Substitutions in a minibinder against an archaeal acetate–CoA ligase subunit

The target is subunit beta of the archaeal acetate–CoA ligase [ADP-forming] I.

Target sequence: MSLLGFDESIALMKRYGVRVPEFELAKGADEAARLAAKLGYPVALKVASEKIIHKSDVGGVKLNLRDAAEVRRAYGDIAHAVGKANSGRMLVQKMAPGGVELIVGGKQDAQFGPVLAFGIGGIFVEVFKDVSLRICPIDKVEAKKMMHEIKGYPILKGMRGMKPVDEEALAELLVSVSKLMAENDVKELDLNPVIAYAHGYVAVDARVIS

Starting binder sequence: MSEDEEDRELYEALEKLAQAFEAGDEDEFRKYLKKFGIEVPEDAQLDRKYMKKLLIRAFEYFVERLEKREKKR

Predicted structure:
């Protein structure tokens, strides 16, 4: 098993039409600050290394950076925290607007083959275990059904001053991820979070193990 | 007081309730449980199993409230 590198993960996401945030790659603190200004604040800064599975655990992620000084400081902090695991590149991403945070996962099951999971992030998956499952591949009808099966489905219809999420775009995402799992030798896939909006979504993070 | 503000406040209360549950903080748990219209006897002991049942009831209350709002439209 090995974690896919950033370039491979992005290529795989794009091949299956999975939407990811606009990003730039920077080779130094000054370049990171210039690219952040171009993308628009606030931004996230993340280590771009295939050797690090859980970037937050090792200090490889800084979020909500509001100006060039914060970006430069964060760059130095990440570089020091990750040390020799640093690839010499860091990912600069515009922070996605708030929305409904979802989790889309895939895993090879010894009995059932590739299995797709869907749920609302945070306490709903972690505490309430509110997840629906499907054997891959699925079509759009099954994708919509698996979204409706979670107990928290009414949250997708709107809360916290938000309009209903774009269930059509999310169904397309689920179909695309199920197809990805069925057509590739991927052991584990974790899109966390996927942020859903009234129009569209963005998969902010992807972890792919093959 | 808009319905959206009420929904946001109740969602935040649910998050606090879940955090208190995970921390085993009975005082904080009782504090936020009241937001969901759940009455617990003053002399009841809140072991982890009972707290989990109450947490699930709070979640169901929140979901049902959202469903009722949707139907009024």

All structures and binding changes described here come from a computational model, not from measurement.

Introducing L14V into the binder lowers its predicted affinity for the target. Leu14, in the binder's first helix, rests against target Ile123 and Phe124, whereas the valine variant cannot be placed reliably on the target. The shorter side chain may fail to reach this hydrophobic pair, and Leu14 stays.

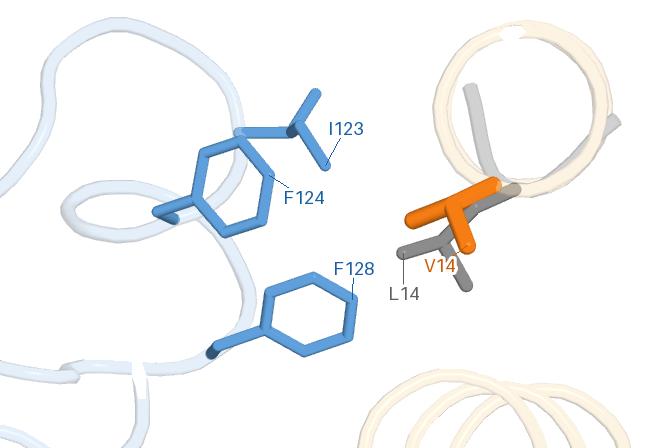
L14V near target Ile123, Phe124 and Phe128, with the old side chain in gray, the new one in orange and target residues in blue. In every panel, a dashed line is a polar contact in that particular model; a bond that most other predictions lack is treated as absent in the text.

Due to L66V, the modelled interaction is undermined. Leu66, in the third helix, covers target Pro154, Ile155 and Met159. Valine again leaves the binding arrangement uncertain, perhaps because it is shorter and less suited to a helix, so leucine is kept.

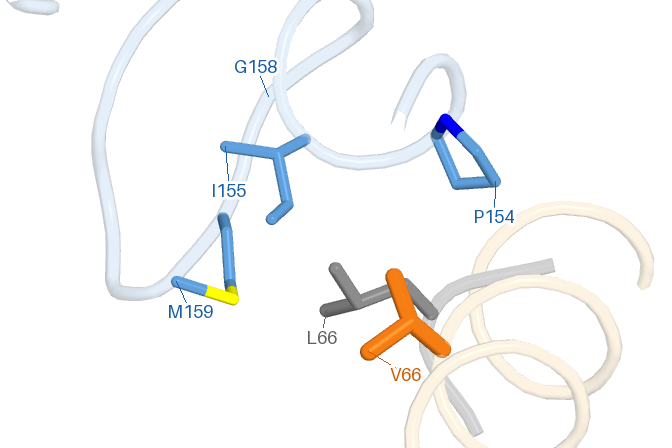
L66V near target Pro154, Ile155 and Met159.

Following D7E and F59L, the complex is predicted to be more stable. Binder Glu7 grazes target Met159 and Arg160, where aspartate had no consistent contact. Leu59 keeps the phenylalanine's contacts with target Phe124 and Phe128 but not Lys151. Elsewhere, binder Glu15 meets target Ile123 and binder Phe21 leaves target Val127. Neither substitution can be credited alone, and both enter the running best.

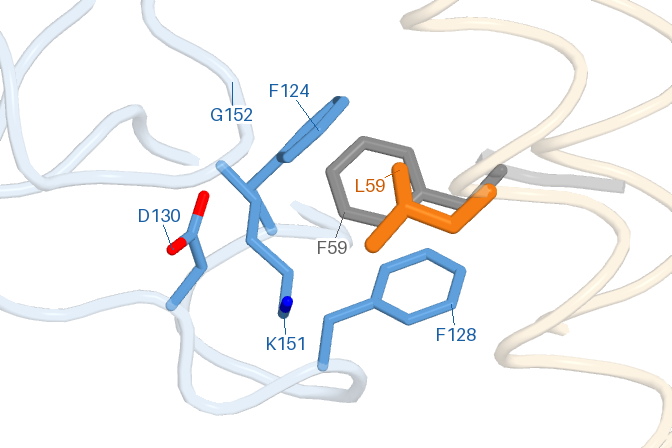
F59L near target Phe124, Phe128 and Lys151.

Predicted affinity after R8S is improved. Binder Arg8 lies against target Arg160, which serine only brushes. Removing a positive charge beside another plausibly outweighs the lost contact, and Ser8 is carried forward.

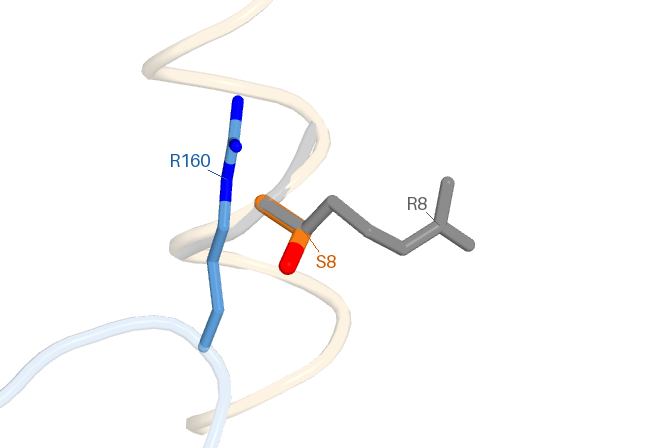
R8S beside target Arg160.

The next step examines I56D, and the computed result is a large gain over the running best. Ile56, in the binder's third helix, leans on target Phe128, while aspartate hardly reaches it. The contacts do not explain why giving up a hydrophobic pairing helps so much. Asp56 is adopted.

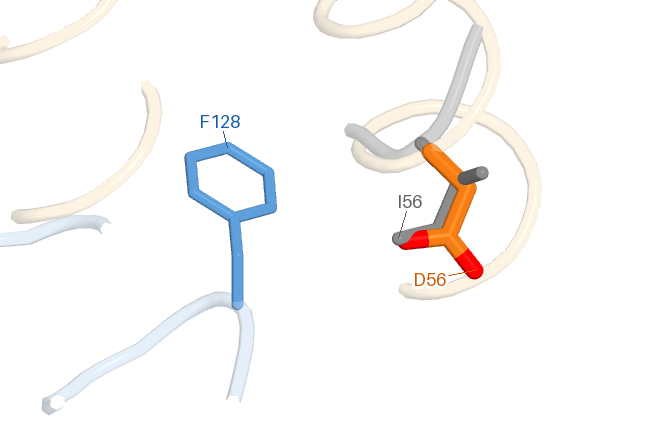
I56D beside target Phe128.

With E7Y, Y11P and E12Q in place, predicted binding is far weaker than for the running best. Binder Tyr7 preserves the hydrogen bond that Glu7 now makes to the backbone of target Arg160, and position 12 stays clear of the target. Binder Tyr11 spans target Phe124, Met159 and Arg160, but proline keeps only Met159, which binder Phe62 loses. Proline's tendency to disrupt helices makes it the likeliest cause, though it is not isolated. All three are discarded.

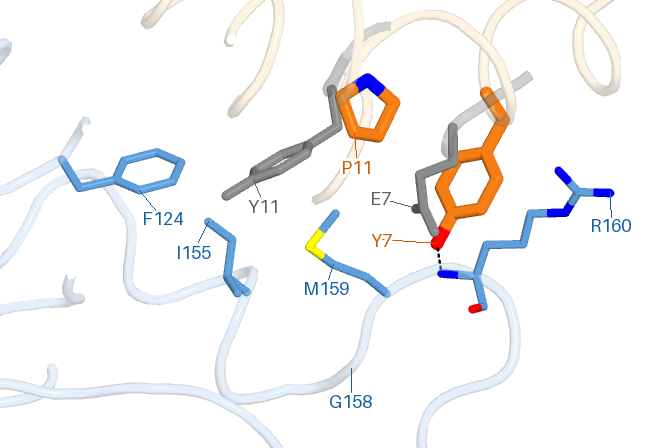
E7Y and Y11P near target Phe124, Met159 and Arg160.

Introducing D4Q, E7L and E70Q leaves predicted affinity about the same. Binder position 4 skims target Arg160 and Gly161 either way. Leu7 loses the glutamate's contact with target Met159 and its hydrogen bond to Arg160. Binder Gln70 retains target Lys157, meets Pro154, and hydrogen-bonds to the backbone of Pro154 and Gly158. A gain and a loss may cancel here, and the running best is unchanged.

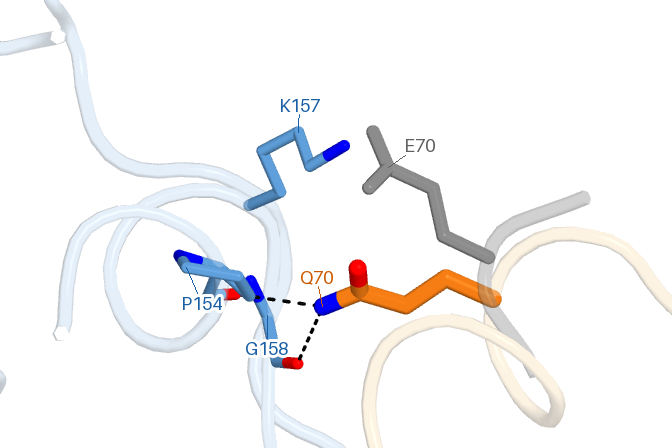
E70Q near target Pro154, Lys157 and Gly158.

Due to L59I, the modelled interaction is severely undermined. In the running best, Leu59 reaches target Phe124, Phe128 and Lys151. Isoleucine keeps the aromatic pair but misses the lysine, while binder Phe62 comes against Phe124. Since the two side chains are equal in size, the loss suggests that branching next to the backbone fits poorly here. Leu59 remains.

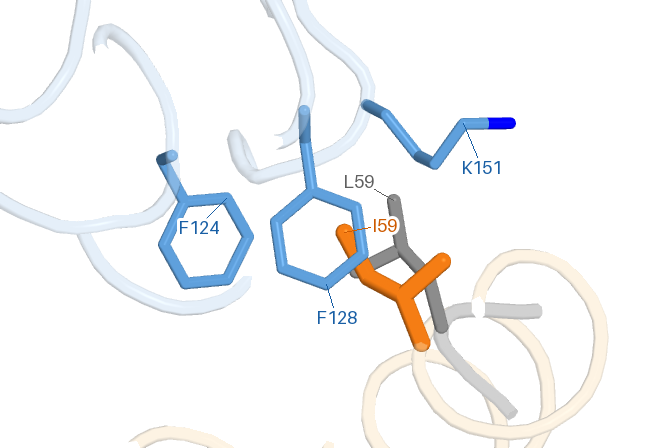
L59I near target Phe124, Phe128 and Lys151.

Following L59E, the complex is predicted to be much less stable. Glutamate forms a salt bridge with target Lys151 and still touches Phe128, but it loses Phe124 and approaches the like charge of target Asp130. The salt bridge apparently cannot repay the cost of placing a carboxylate in this largely hydrophobic site, and the substitution is dropped.

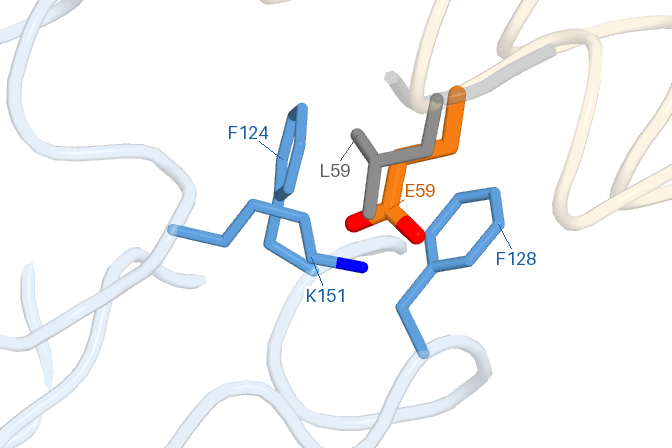
L59E near target Phe124, Phe128 and Lys151.

Predicted affinity after A18E is sharply reduced. Binder Ala18 sits against target Ile123 and Val127, and glutamate retains only Val127. Binder Arg69 gains a backbone hydrogen bond to target Gly158, but Glu7 loses its own to Arg160, and binder Glu22 and Leu59 also lose contacts. A larger, charged residue probably shifts the binder at this close approach, so alanine is retained.

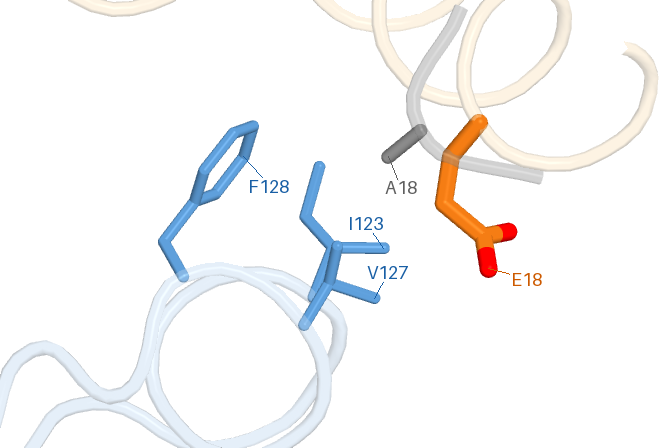
A18E near target Ile123, Val127 and Phe128.

For the variant carrying S8D, Y11F and L55Y, the computed result is a large loss relative to the running best. Binder Asp8 forms a salt bridge with target Arg160, while Phe11 gives up that residue but keeps Phe124 and Met159. Binder Tyr55 holds the leucine's contact with target Phe128 and adds Val127, including a backbone hydrogen bond. These favorable-looking additions leave the loss unexplained, and the set is rejected.

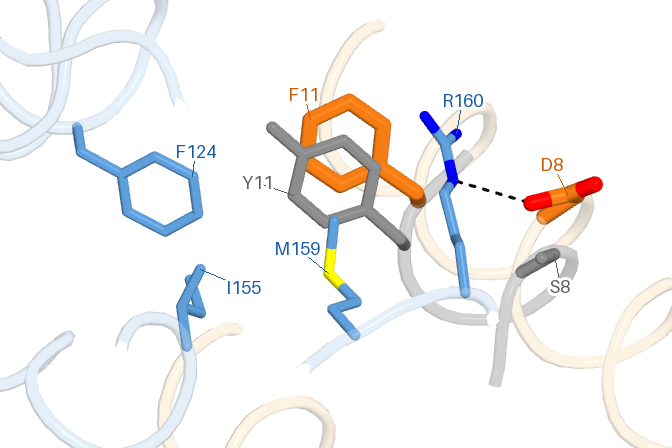
Y11F and S8D near target Phe124, Met159 and Arg160.

With E15M and L55W in place, the target is predicted to be engaged far less well. Binder Glu15 and Leu55 normally meet target Ile123 and Phe128, respectively, but this variant has no dependable placement. Both large aromatics at position 55 accompany heavy losses, hinting at crowding, although neither is tested alone. The pair is set aside.

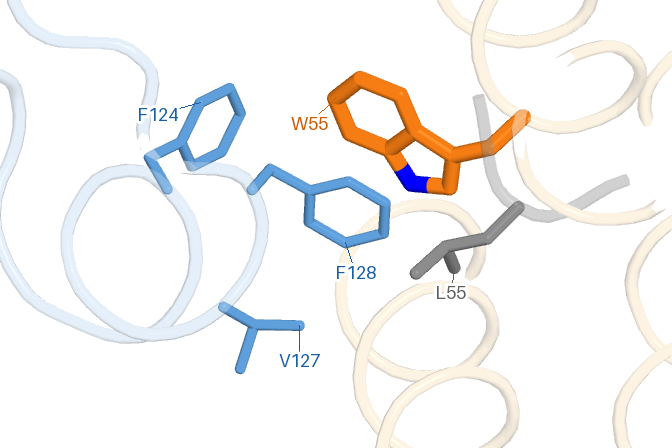
L55W near target Phe124, Val127 and Phe128.

Introducing Y11M and E12Y roughly preserves predicted affinity. Binder Met11 keeps target Phe124 and Met159 while losing Arg160, and position 12 again makes no lasting contact. A flexible hydrophobic side chain seems able to replace the ring, but neither substitution is taken up.

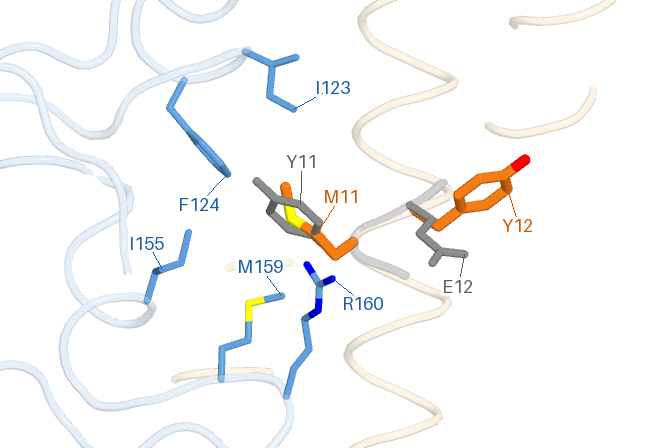
Y11M and E12Y near target Phe124, Met159 and Arg160.

Due to Q19H, V63I and E70Q, the modelled interaction is reinforced. Binder His19 lightly touches target Ile123, which glutamine did not steadily reach, and Ile63 takes over the valine's contact with target Pro154. Gln70 exchanges target Lys157 for Pro154 and again hydrogen-bonds to the backbone of Pro154 and Gly158, while binder Leu59 loses Lys151. The glutamine's amide, a hydrogen-bond donor, suits exposed backbone carbonyls, though its share of the gain is unknown. All three join the running best.

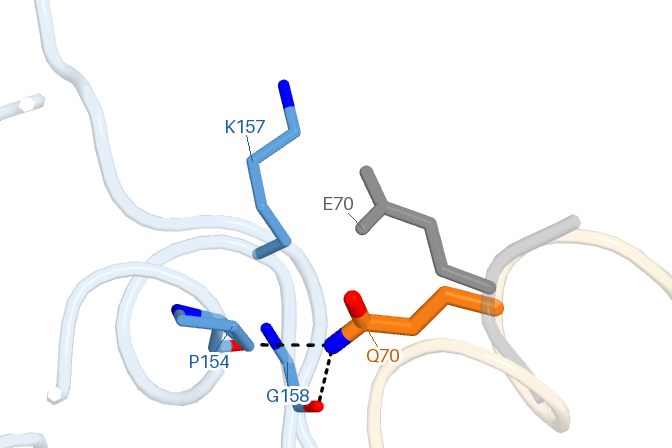
E70Q beside target Pro154, Lys157 and Gly158.

Following L66P, the predicted complex is far less stable. The leucine's contacts with target Pro154, Ile155 and Met159 disappear, and binder Asp4 and Ser8 lose their hold on the target loop around Arg160. Proline probably distorts the third helix as well as vacating the site, so Leu66 is kept.

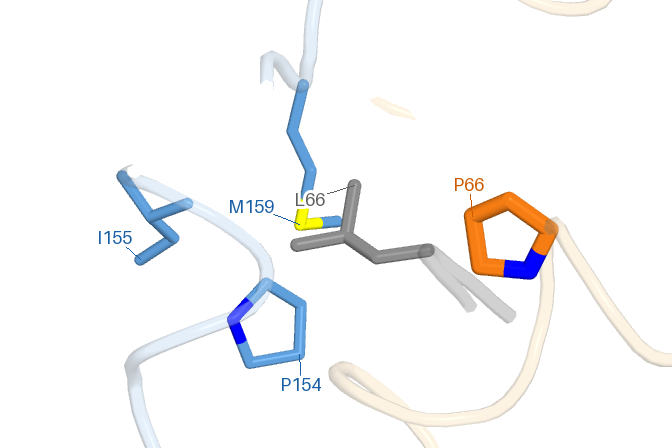
L66P near target Pro154, Ile155 and Met159.

Predicted affinity after Y11F is essentially unchanged. Phenylalanine keeps target Phe124 and Met159 but loses Arg160, while binder Leu14 gains contact with Phe124. The hydroxyl therefore appears dispensable, which also makes Y11F an unlikely sole cause of the earlier loss alongside S8D and L55Y. Tyr11 stays.

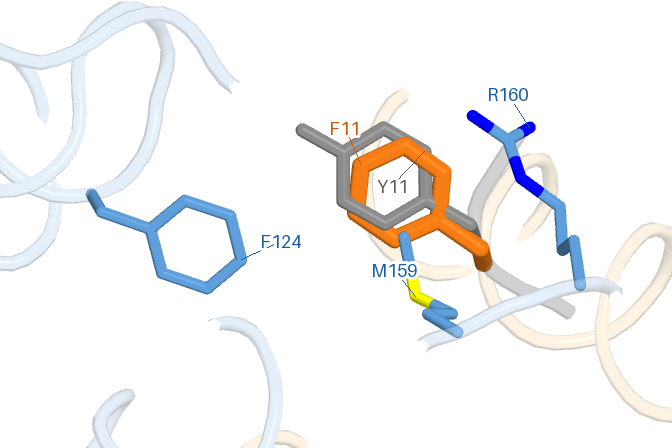
Y11F near target Phe124, Met159 and Arg160.

When E7D and F62W are examined together, the computed result is a loss relative to the running best. Binder Trp62 adds target Phe124 to the phenylalanine's partners, Ile155 and Met159. The shorter Asp7 loses the backbone hydrogen bond to target Arg160, and binder Asp4 detaches from Arg160 and Gly161. Either the loosened loop contacts or the bulkier ring could be responsible, and neither substitution is kept.

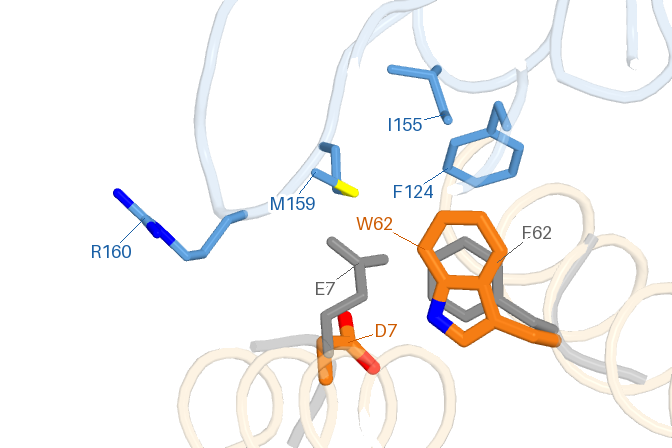
F62W and E7D near target Phe124, Ile155, Met159 and Arg160.

With L66Y in place, the target is predicted to be engaged less well than by the running best. Tyrosine keeps target Pro154 and Met159 and hydrogen-bonds to the backbone of Gly158 and Met159, but it loses Ile155. Binder Phe62 also loses Ile155, and Gln70 no longer rests against Pro154. As with valine and proline, leucine's hydrophobic fit seems hard to replace, and it is retained.

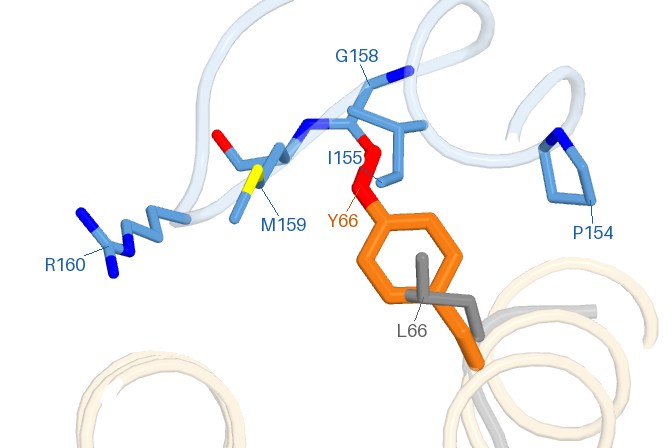
L66Y near target Pro154, Ile155, Gly158 and Met159.

The best design overall carries D7E, R8S, Q19H, I56D, F59L, V63I and E70Q. It is predicted to bind far better than the starting design, through a confidently modelled interface.

Final binder sequence: MSEDEEESELYEALEKLAHAFEAGDEDEFRKYLKKFGIEVPEDAQLDRKYMKKLLDRALEYFIERLEKRQKKR

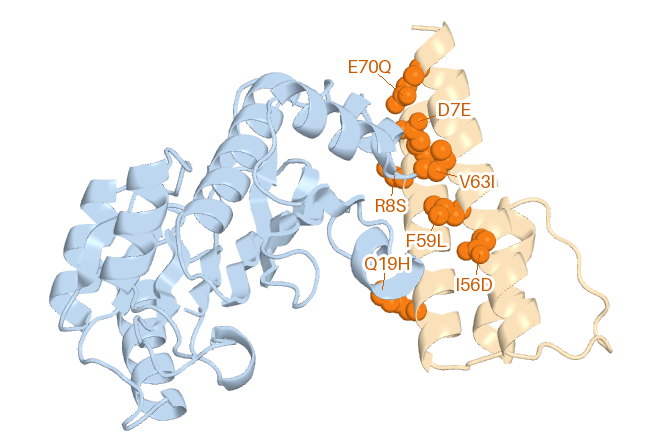
The final complex, with the target in pale blue, the binder in pale orange and side chains that differ from the start as orange spheres.

The predictions favor a binder whose first and third helices cover two hydrophobic target patches with closely fitting side chains. Against target Ile123, Phe124, Val127 and Phe128, they favor leucine at binder positions 14 and 59, a small alanine at 18 and, less certainly, leucine at 55. Against target Pro154, Ile155 and Met159, they favor Leu66, accompanied by Phe62 and Ile63. Binder position 11 bridges the patches and accepts tyrosine, phenylalanine or apparently methionine.

At the edges, the favored design uses binder Asp4, Glu7 and Gln70 to hydrogen-bond to the target backbone, with serine rather than arginine at 8 and aspartate rather than isoleucine at 56. The predictions disfavor proline in the contacting helices, valine at 14 or 66, isoleucine at 59, glutamate at 18 or 59, and added bulk at 66 and possibly 55. An extra salt bridge or hydrogen bond is not expected to compensate for a poorer hydrophobic fit.